Engineer: The target is a pyridoxal-phosphate dependent enzyme from Actinomycetes, with this sequence: MPLPNPPDVPTTVHSHITDAIRAPSLIRLSDNVVLLRFETLKIYAALGAVRALLADGTIRPGDTLVDSSSGIYALALAMVCHRYDLRCHIIASTTVTPTIRAQLEILGATVDQMPAEHDLRLDQNRRVERVRQLLRANPGMHWMRQYHDPVH

The starting binder is a nanobody, numbered sequentially along its chain: QVQLQESGGGLVQAGGSLRLSCAASGSIYRIISMGWYRQAPGKEREFVAGIIIDGYTKYADSVKGRFTISRDNAKNTVYLQMNSLKPEDTAVYYCAVRAVLRGVSSYDPNNPNRYWGQGTQVTVSS

Predicted starting complex, target first:
């Protein structure tokens, strides 16, 4: 049979989802289909930030990282916290879907979702205030500051 | 719960090299990070270099290109290779380890999760 040798398909099975975070990669789906895959910028941002904080000793195992950003960054942070034995506390927008909430909880995050709000402009301000209350009560927690606003 | 054994400090002339090492022992389940800090007389302790479990490294700007951190996971040991030493590198160097201990919750408020060595003096003469 005169088939040329196909290139080796990468078949690495990673022990954690964060091990699969890479620069853009080629993924063979079948003999005739190759996918060019990108990670979102949010996962690279979360991974880089947490690695730097661990390396310089700012955070330690068992510390809680707090985030009040969108669901995509919150998912990224939850994945990274799971990898490094960190607690993840998400102050979630009232608009976070049950699917995103379930994904966060499967990753072990604490989800503190804001109550239903008729005026969504107040939701962000209330999330920031909830984070500040949490940090005052728990000075060992670390705010990830992705959407940090000036003190109001 | 964790003992840190530091070695490799001493007196060296400017431009010289030293290699610090720090071995961690005790009831360690998993080491998350290891690193080096330094404190000169009258100054606050400052971060020098750190390495985490997956090999990511970070350096203070003042030592980039001159110092190299590495670890031997089998020995739970971290090394700091210090080259092109300057008098301003004179300080007591402290090893720090962040670890998860066997049988101790990482969330226990009485568990510091970071352990310090006793320090080793590095003196760089002109």
């Amino acid at each position: 049979m005169p088939l040329p040798n196909p290139p080796d398909v990468p078949t690495t099975v990673h022990s954690h989802i964060t091990d699969a975070i890479r620069a853009p990669s080629l993924i063979r789906l079948s003999d005739n289909v190759v996918l060019l895959r990108f990670e979102t910028l949010k996962i690279y941002a979360a991974l880089g930030a947490v690695r730097a904080l661990l390396a310089d000793g700012t955070i330690r195992p068992g510390d809680t990282l707090v985030d009040s950003s969108s669901g995509i960054y919150a998912l990224a942070l939850a994945m990274v916290c799971h990898r490094y034995d960190l607690r993840c506390h998400i102050i979630a927008s009232t608009t976070v879907t049950p699917t995103i909430r379930a994904q966060l909880e499967i990753l072990g995050a604490t989800v503190d979702q804001m109550p239903a709000e008729h005026d969504l402009r107040l939701d962000q301000n209330r999330r920031v205030e909830r984070v500040r209350q949490l940090l005052r009560a728990n000075p060992g927690m670390h705010w990830m500051r992705q959407y940090h606003d000036p003190v109001h | 719960q964790v003992q840190l054994q530091e070695s490799g400090g001493g007196l060296v002339q400017a431009g010289g090299s030293l290699r610090l090492s720090c071995a961690a022992s005790g009831s360690i389940y998993r080491i998350i990070s290891m690193g080096w800090y330094r404190q000169a007389p009258g100054k606050e302790r400052e971060f020098v270099a750190g390495i985490i479990i997956d090999g990511y490294t970070k350096y203070a700007d003042s030592v980039k290109g001159r110092f190299t951190i590495s670890r031997d996971n089998a020995k739970n040991t971290v090394y700091l290779q210090m080259n092109s030493l300057k008098p301003e590198d004179t300080a007591v160097y402290y090893c720090a380890v962040r670890a998860v201990l066997r049988g101790v919750s990482s969330y226990d408020p009485n568990n510091p999760n970071r352990y310090w060595g006793q320090g080793t003096q590095v003196t760089v003469s002109s």

Analyst: All structures and binding outcomes here are computational predictions, not experimental measurements.

Engineer: Would you expect the binder mutations Ile52 to Asp, Lys58 to Leu and Arg98 to Leu to destabilise the complex?

Analyst: Yes, it is likely destabilised, so the starting design remains the current lead. In that design, Ile52 rests against the target's Arg51, Leu54, Ala55 and Tyr84, Lys58 forms a salt bridge with target Asp56, and Arg98 hydrogen-bonds to the backbone of target Gly57. The variant has no reliable pose. Placing a charge against a largely nonpolar patch and removing a salt bridge could both hurt.

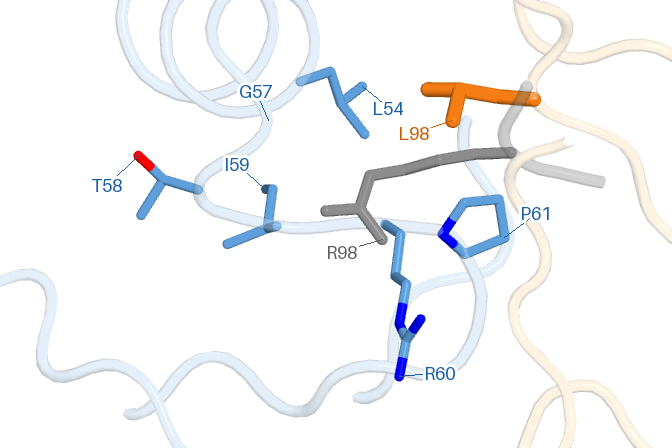
Binder Arg98 to Leu near target Gly57, Arg60 and Pro61, with the old side chain gray, the new one orange and target residues blue. In every panel, a dashed line is a polar contact in that particular model; the text counts only contacts that most of the models share.

Engineer: Quick sanity check on Ile52 to Asp, Lys58 to Leu and Arg98 to Tyr: gain, loss, or wash?

Analyst: A large predicted loss against the current lead, which stays. The same contacts are at stake, and the binder again cannot be placed confidently. Only position 98 differs from the previous design, suggesting that a bulky ring suits it less than leucine in this background.

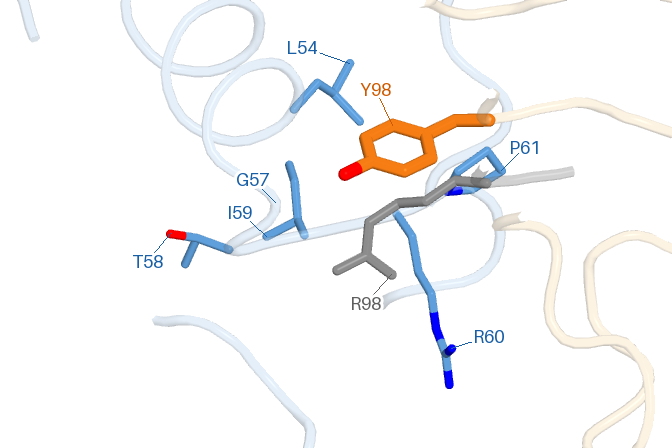
Binder Arg98 to Tyr, beside target Gly57, Arg60 and Pro61.

Engineer: Is the interaction likely to be reinforced by Ser33 to Trp?

Analyst: No, it is likely undermined, and serine stays. Ser33, in the binder's CDR1 loop, hydrogen-bonds to the backbone of target Leu54. The new contacts are uncertain, but a rigid indole may be unable to reproduce that bond so close to the helix.

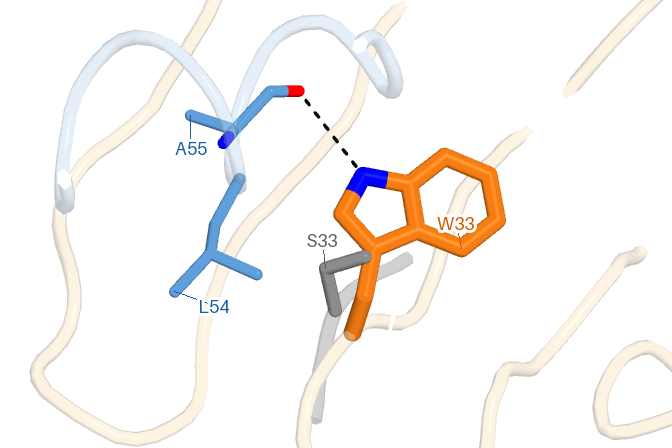
Binder Ser33 to Trp, with target Leu54 and Ala55.

Engineer: What happens to binding when the binder carries Ile32 to Lys, Asp54 to Asn and Tyr107 to Leu?

Analyst: It probably deteriorates sharply, so none is kept. In the current lead, Ile32 touches target Leu54 and Pro61, Asp54 pairs with target Arg51 and Arg83, and Tyr107 lies against target Gly62 and Arg87. No dependable pose emerges, though adding positive charge and removing negative charge seems ill suited to this arginine-rich surface.

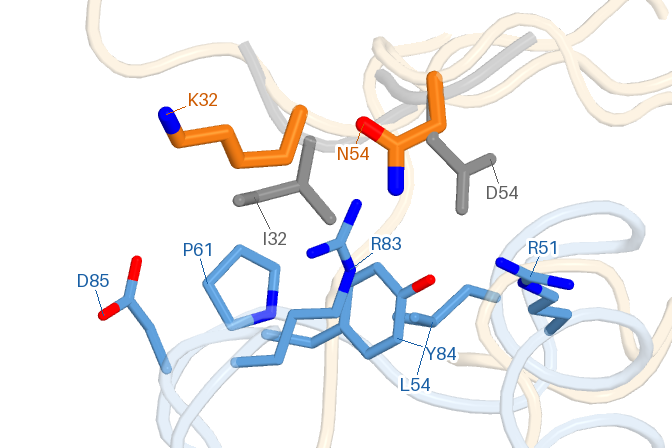
Binder Ile32 to Lys and Asp54 to Asn, overlaid on the earlier pose with target Arg51, Leu54, Pro61 and Arg83.

Engineer: Does Asp54 to Asn alone compromise recognition of the target?

Analyst: Yes, predicted recognition is severely compromised, and aspartate stays. This CDR2 residue forms salt bridges with target Arg51 and Arg83 and a hydrogen bond to target Tyr84. Asparagine is similar in size but neutral, and leaves the binder without a convincing placement, so the charge is probably what matters.

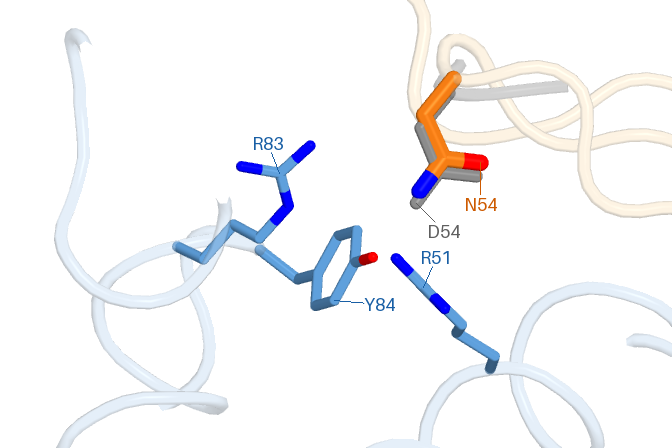
Binder Asp54 to Asn, overlaid on the earlier pose with target Arg51, Arg83 and Tyr84.

Engineer: Comment on whether Gly50 to Ser favours or disfavours binding.

Analyst: It is predicted to disfavour binding strongly, and is dropped. Gly50 in CDR2 only grazes target Ala55, and the variant's pose is unresolved, so contacts do not explain this. There may simply be no room for a side chain.

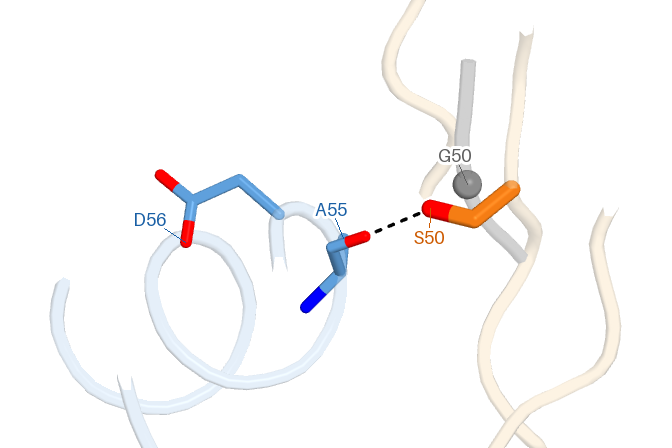
Binder Gly50 to Ser, near target Ala55 and Asp56.

Engineer: Would you expect Arg30 to Asn, Ile52 to Tyr and Ala99 to Met to destabilise the complex?

Analyst: Yes, it is likely much less stable, and the current lead stands. Arg30 forms a salt bridge with target Asp85 and hydrogen-bonds to the backbone of target Arg83. Ile52 sits against the target's helices, while Ala99 just brushes target Pro61. Lost charge pairing or crowding could be responsible, but there is no trustworthy pose and the mutations cannot be separated.

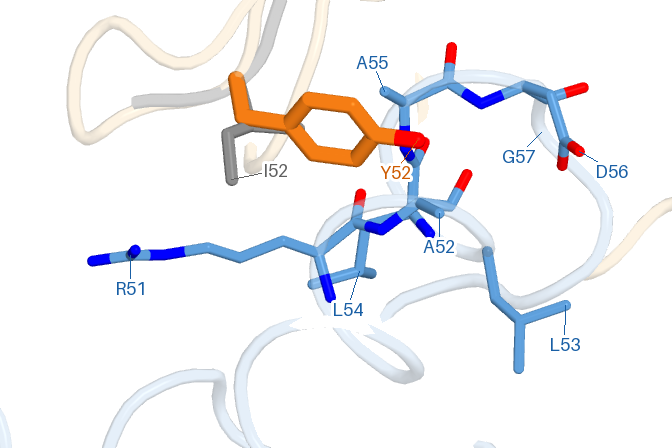
Binder Ile52 to Tyr, overlaid on the earlier pose with target Arg51, Leu54 and Ala55.

Engineer: A quick check on Tyr107 to Ile: gain, loss, or wash?

Analyst: A predicted gain, and this becomes the current lead. In CDR3, isoleucine keeps tyrosine's contact with target Gly62 but gives up target Arg87. Elsewhere, Arg30 loses its bond to the target's Arg83 backbone, Ile32 its contact with target Leu54, and Ile52 its contact with target Tyr84. These losses do not explain the improvement.

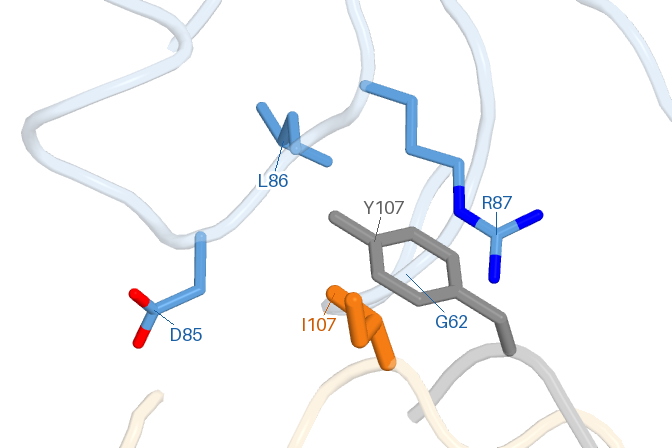
Binder Tyr107 to Ile, with target Gly62, Asp85, Leu86 and Arg87.

Engineer: Is the interaction likely to be reinforced by Tyr29 to Ser, Ser106 to Ala and Ile107 to Tyr?

Analyst: Yes, likely reinforced, and all three are carried forward. The restored Tyr107 reaches beyond target Gly62 to Asp85, Leu86 and Arg87. Position 29 has no persistent target contact before or after, and position 106 only skims the surface. Arg30 and Ile32 recover their lost contacts, and Ser33 bonds to the target's Leu54 backbone. Arg98 loses its bond to target Gly57 but also its charge clash with target Arg60. Since Tyr107 is a reversion, the advantage over the start presumably comes from Ser29, Ala106 or both, perhaps through loop shape.

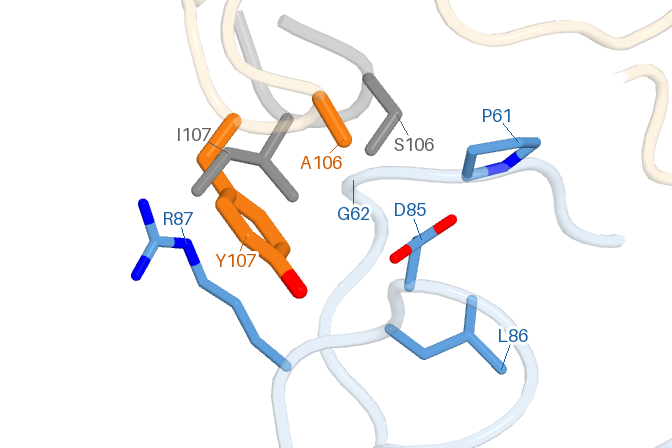
Binder Ile107 to Tyr and Ser106 to Ala, with target Pro61, Gly62, Asp85 and Arg87.

Engineer: What happens to binding with Arg98 to Asn?

Analyst: It probably improves, making this the current lead. Arginine lies against target Gly57 and Arg60, whereas asparagine meets target Arg60 and Pro61, and binder Arg114 now contacts target Gly57. A compact, neutral, polar residue may fit better beside the target's arginine while leaving room for Arg114.

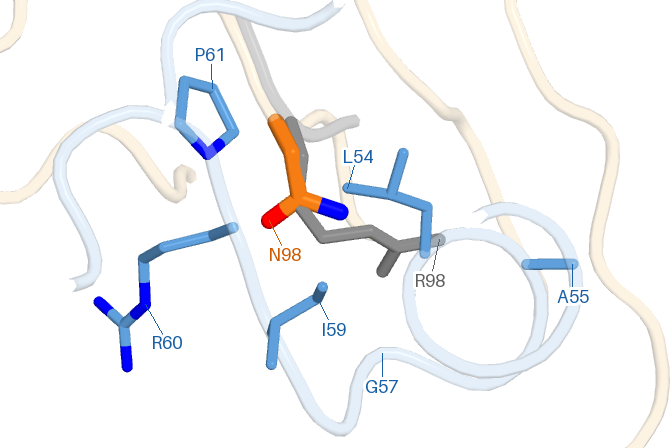
Binder Arg98 to Asn, beside target Gly57, Arg60 and Pro61.

Engineer: Does Ser33 to Arg compromise recognition?

Analyst: No, predicted recognition is about the same, so the current lead keeps serine. Arginine preserves the backbone bond to target Leu54 and both touches and hydrogen-bonds to target Ala55, but binder Arg114 stops resting on target Gly57. These changes may cancel. Flexibility could explain why arginine is tolerated where tryptophan is not.

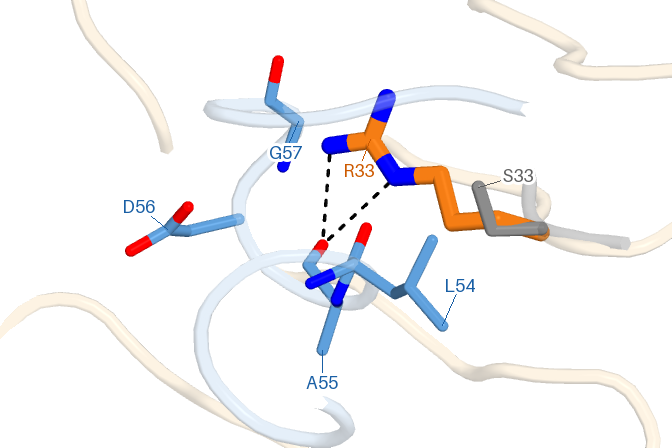
Binder Ser33 to Arg, with target Leu54, Ala55 and Gly57.

Engineer: Comment on whether Arg30 to Ser, Ile52 to Asp and Arg114 to Ala favour or disfavour binding.

Analyst: Together they are expected to disfavour it heavily, and none is retained. They remove Arg30's salt bridge to target Asp85, Ile52's nonpolar surface, and the Arg114 side chain that bonds to the target's Gly57 backbone. No credible arrangement is found. Every design replacing Ile52 fares worse, though always with other mutations present.

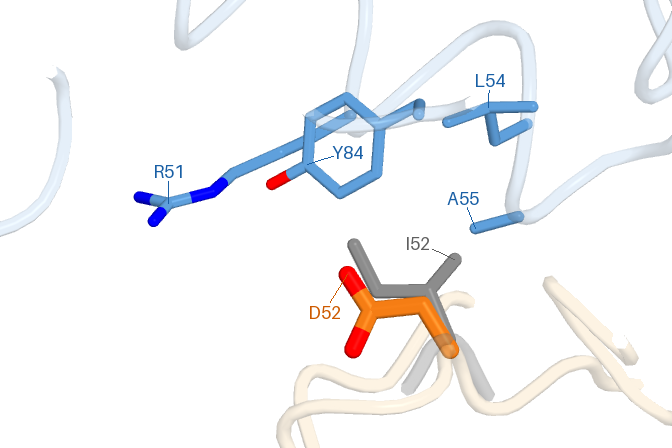
Binder Ile52 to Asp, overlaid on the earlier pose with target Arg51, Leu54, Ala55 and Tyr84.

Engineer: Would you expect Asn98 to Tyr, Arg102 to Pro and Ala106 to Ser to destabilise the complex?

Analyst: Yes, it is likely destabilised greatly, so the current lead holds. Tyr98 adds contact with target Gly57, and Ser106 touches target Pro61 and hydrogen-bonds to target Asp85. However, Ser33 loses its bond to target Leu54, Val100 its contact with target Pro61, and Pro112 its backbone bond to target Arg60. The ring may displace its neighbours, or proline may reshape CDR3, although position 102 makes no lasting target contact in either design.

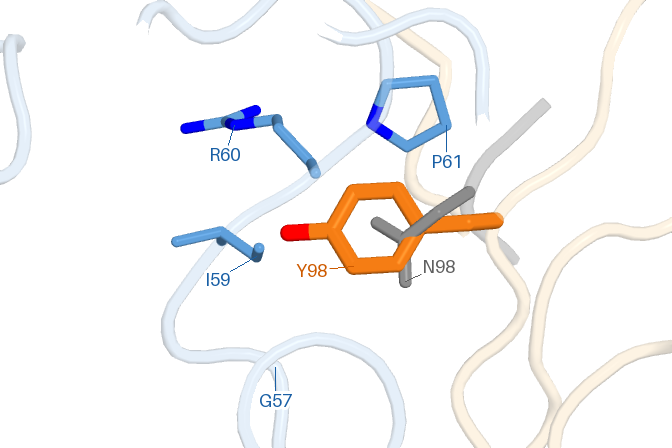
Binder Asn98 to Tyr, with target Gly57, Arg60 and Pro61.

Engineer: And Pro112 to Tyr: gain, loss, or wash?

Analyst: A predicted loss, so proline stays. Tyrosine settles against target Pro61 and Gly62, but the hydrogen bond between the binder's backbone and target Arg60 disappears. Proline's rigidity may hold CDR3 in position for that bond.

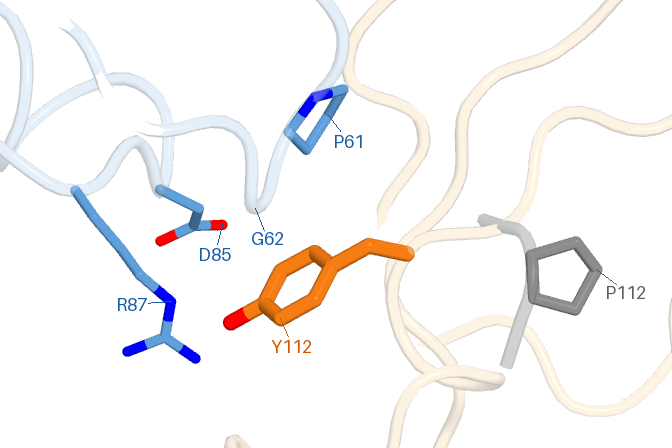
Binder Pro112 to Tyr near target Pro61 and Gly62, with the old binder overlaid on the new pose.

Engineer: Is the interaction likely to be reinforced by Tyr107 to Asp?

Analyst: No, it is likely left much as is, and tyrosine stays. Aspartate trades contacts with target Gly62, Asp85 and Leu86, and a backbone hydrogen bond to target Arg87, for a salt bridge with that arginine. Charge pairing seems to compensate for the lost surface.

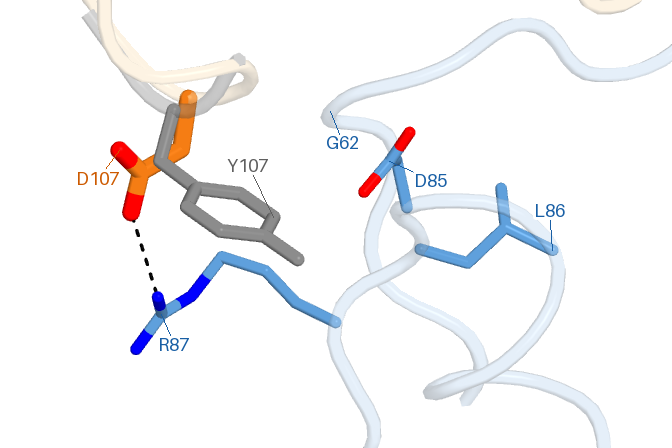
Binder Tyr107 to Asp, with target Gly62, Asp85, Leu86 and Arg87.

Engineer: Which design comes out best overall?

Analyst: The one carrying Tyr29 to Ser, Arg98 to Asn and Ser106 to Ala. It is predicted to bind far better than the start, with a confidently modelled interface.

Its sequence is: QVQLQESGGGLVQAGGSLRLSCAASGSISRIISMGWYRQAPGKEREFVAGIIIDGYTKYADSVKGRFTISRDNAKNTVYLQMNSLKPEDTAVYYCAVNAVLRGVSAYDPNNPNRYWGQGTQVTVSS

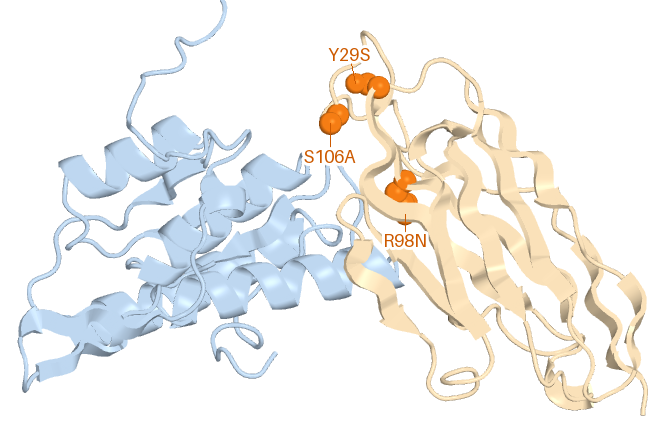
The whole final complex, with the target pale blue, the binder pale orange and side chains that differ from the start as orange spheres.

Engineer: What does this target want from a binder?

Analyst: The predictions favour a negative charge at binder position 54, facing target Arg51 and Arg83, and glycine at 50. Combined mutations also suggest keeping nonpolar Ile32 and Ile52 against target Leu54 and Tyr84, and positive Arg30 and Lys58 opposite target Asp85 and Asp56, respectively. The binder's Tyr37, Phe47 and Tyr56 line the helix around target Ala55, but are untested.

Along the target's Gly57 to Pro61 loop, the predictions favour compact, polar asparagine at binder position 98 and proline at 112. Ser29 and Ala106 are supported only as a pair. Binder position 33 accepts serine or arginine, both bonding to the target backbone, and 107 tolerates tyrosine, isoleucine or aspartate. The predictions argue against neutralising Asp54 or placing bulky aromatic rings at 33, 98 or 112, where extra surface can come at the expense of backbone hydrogen bonds.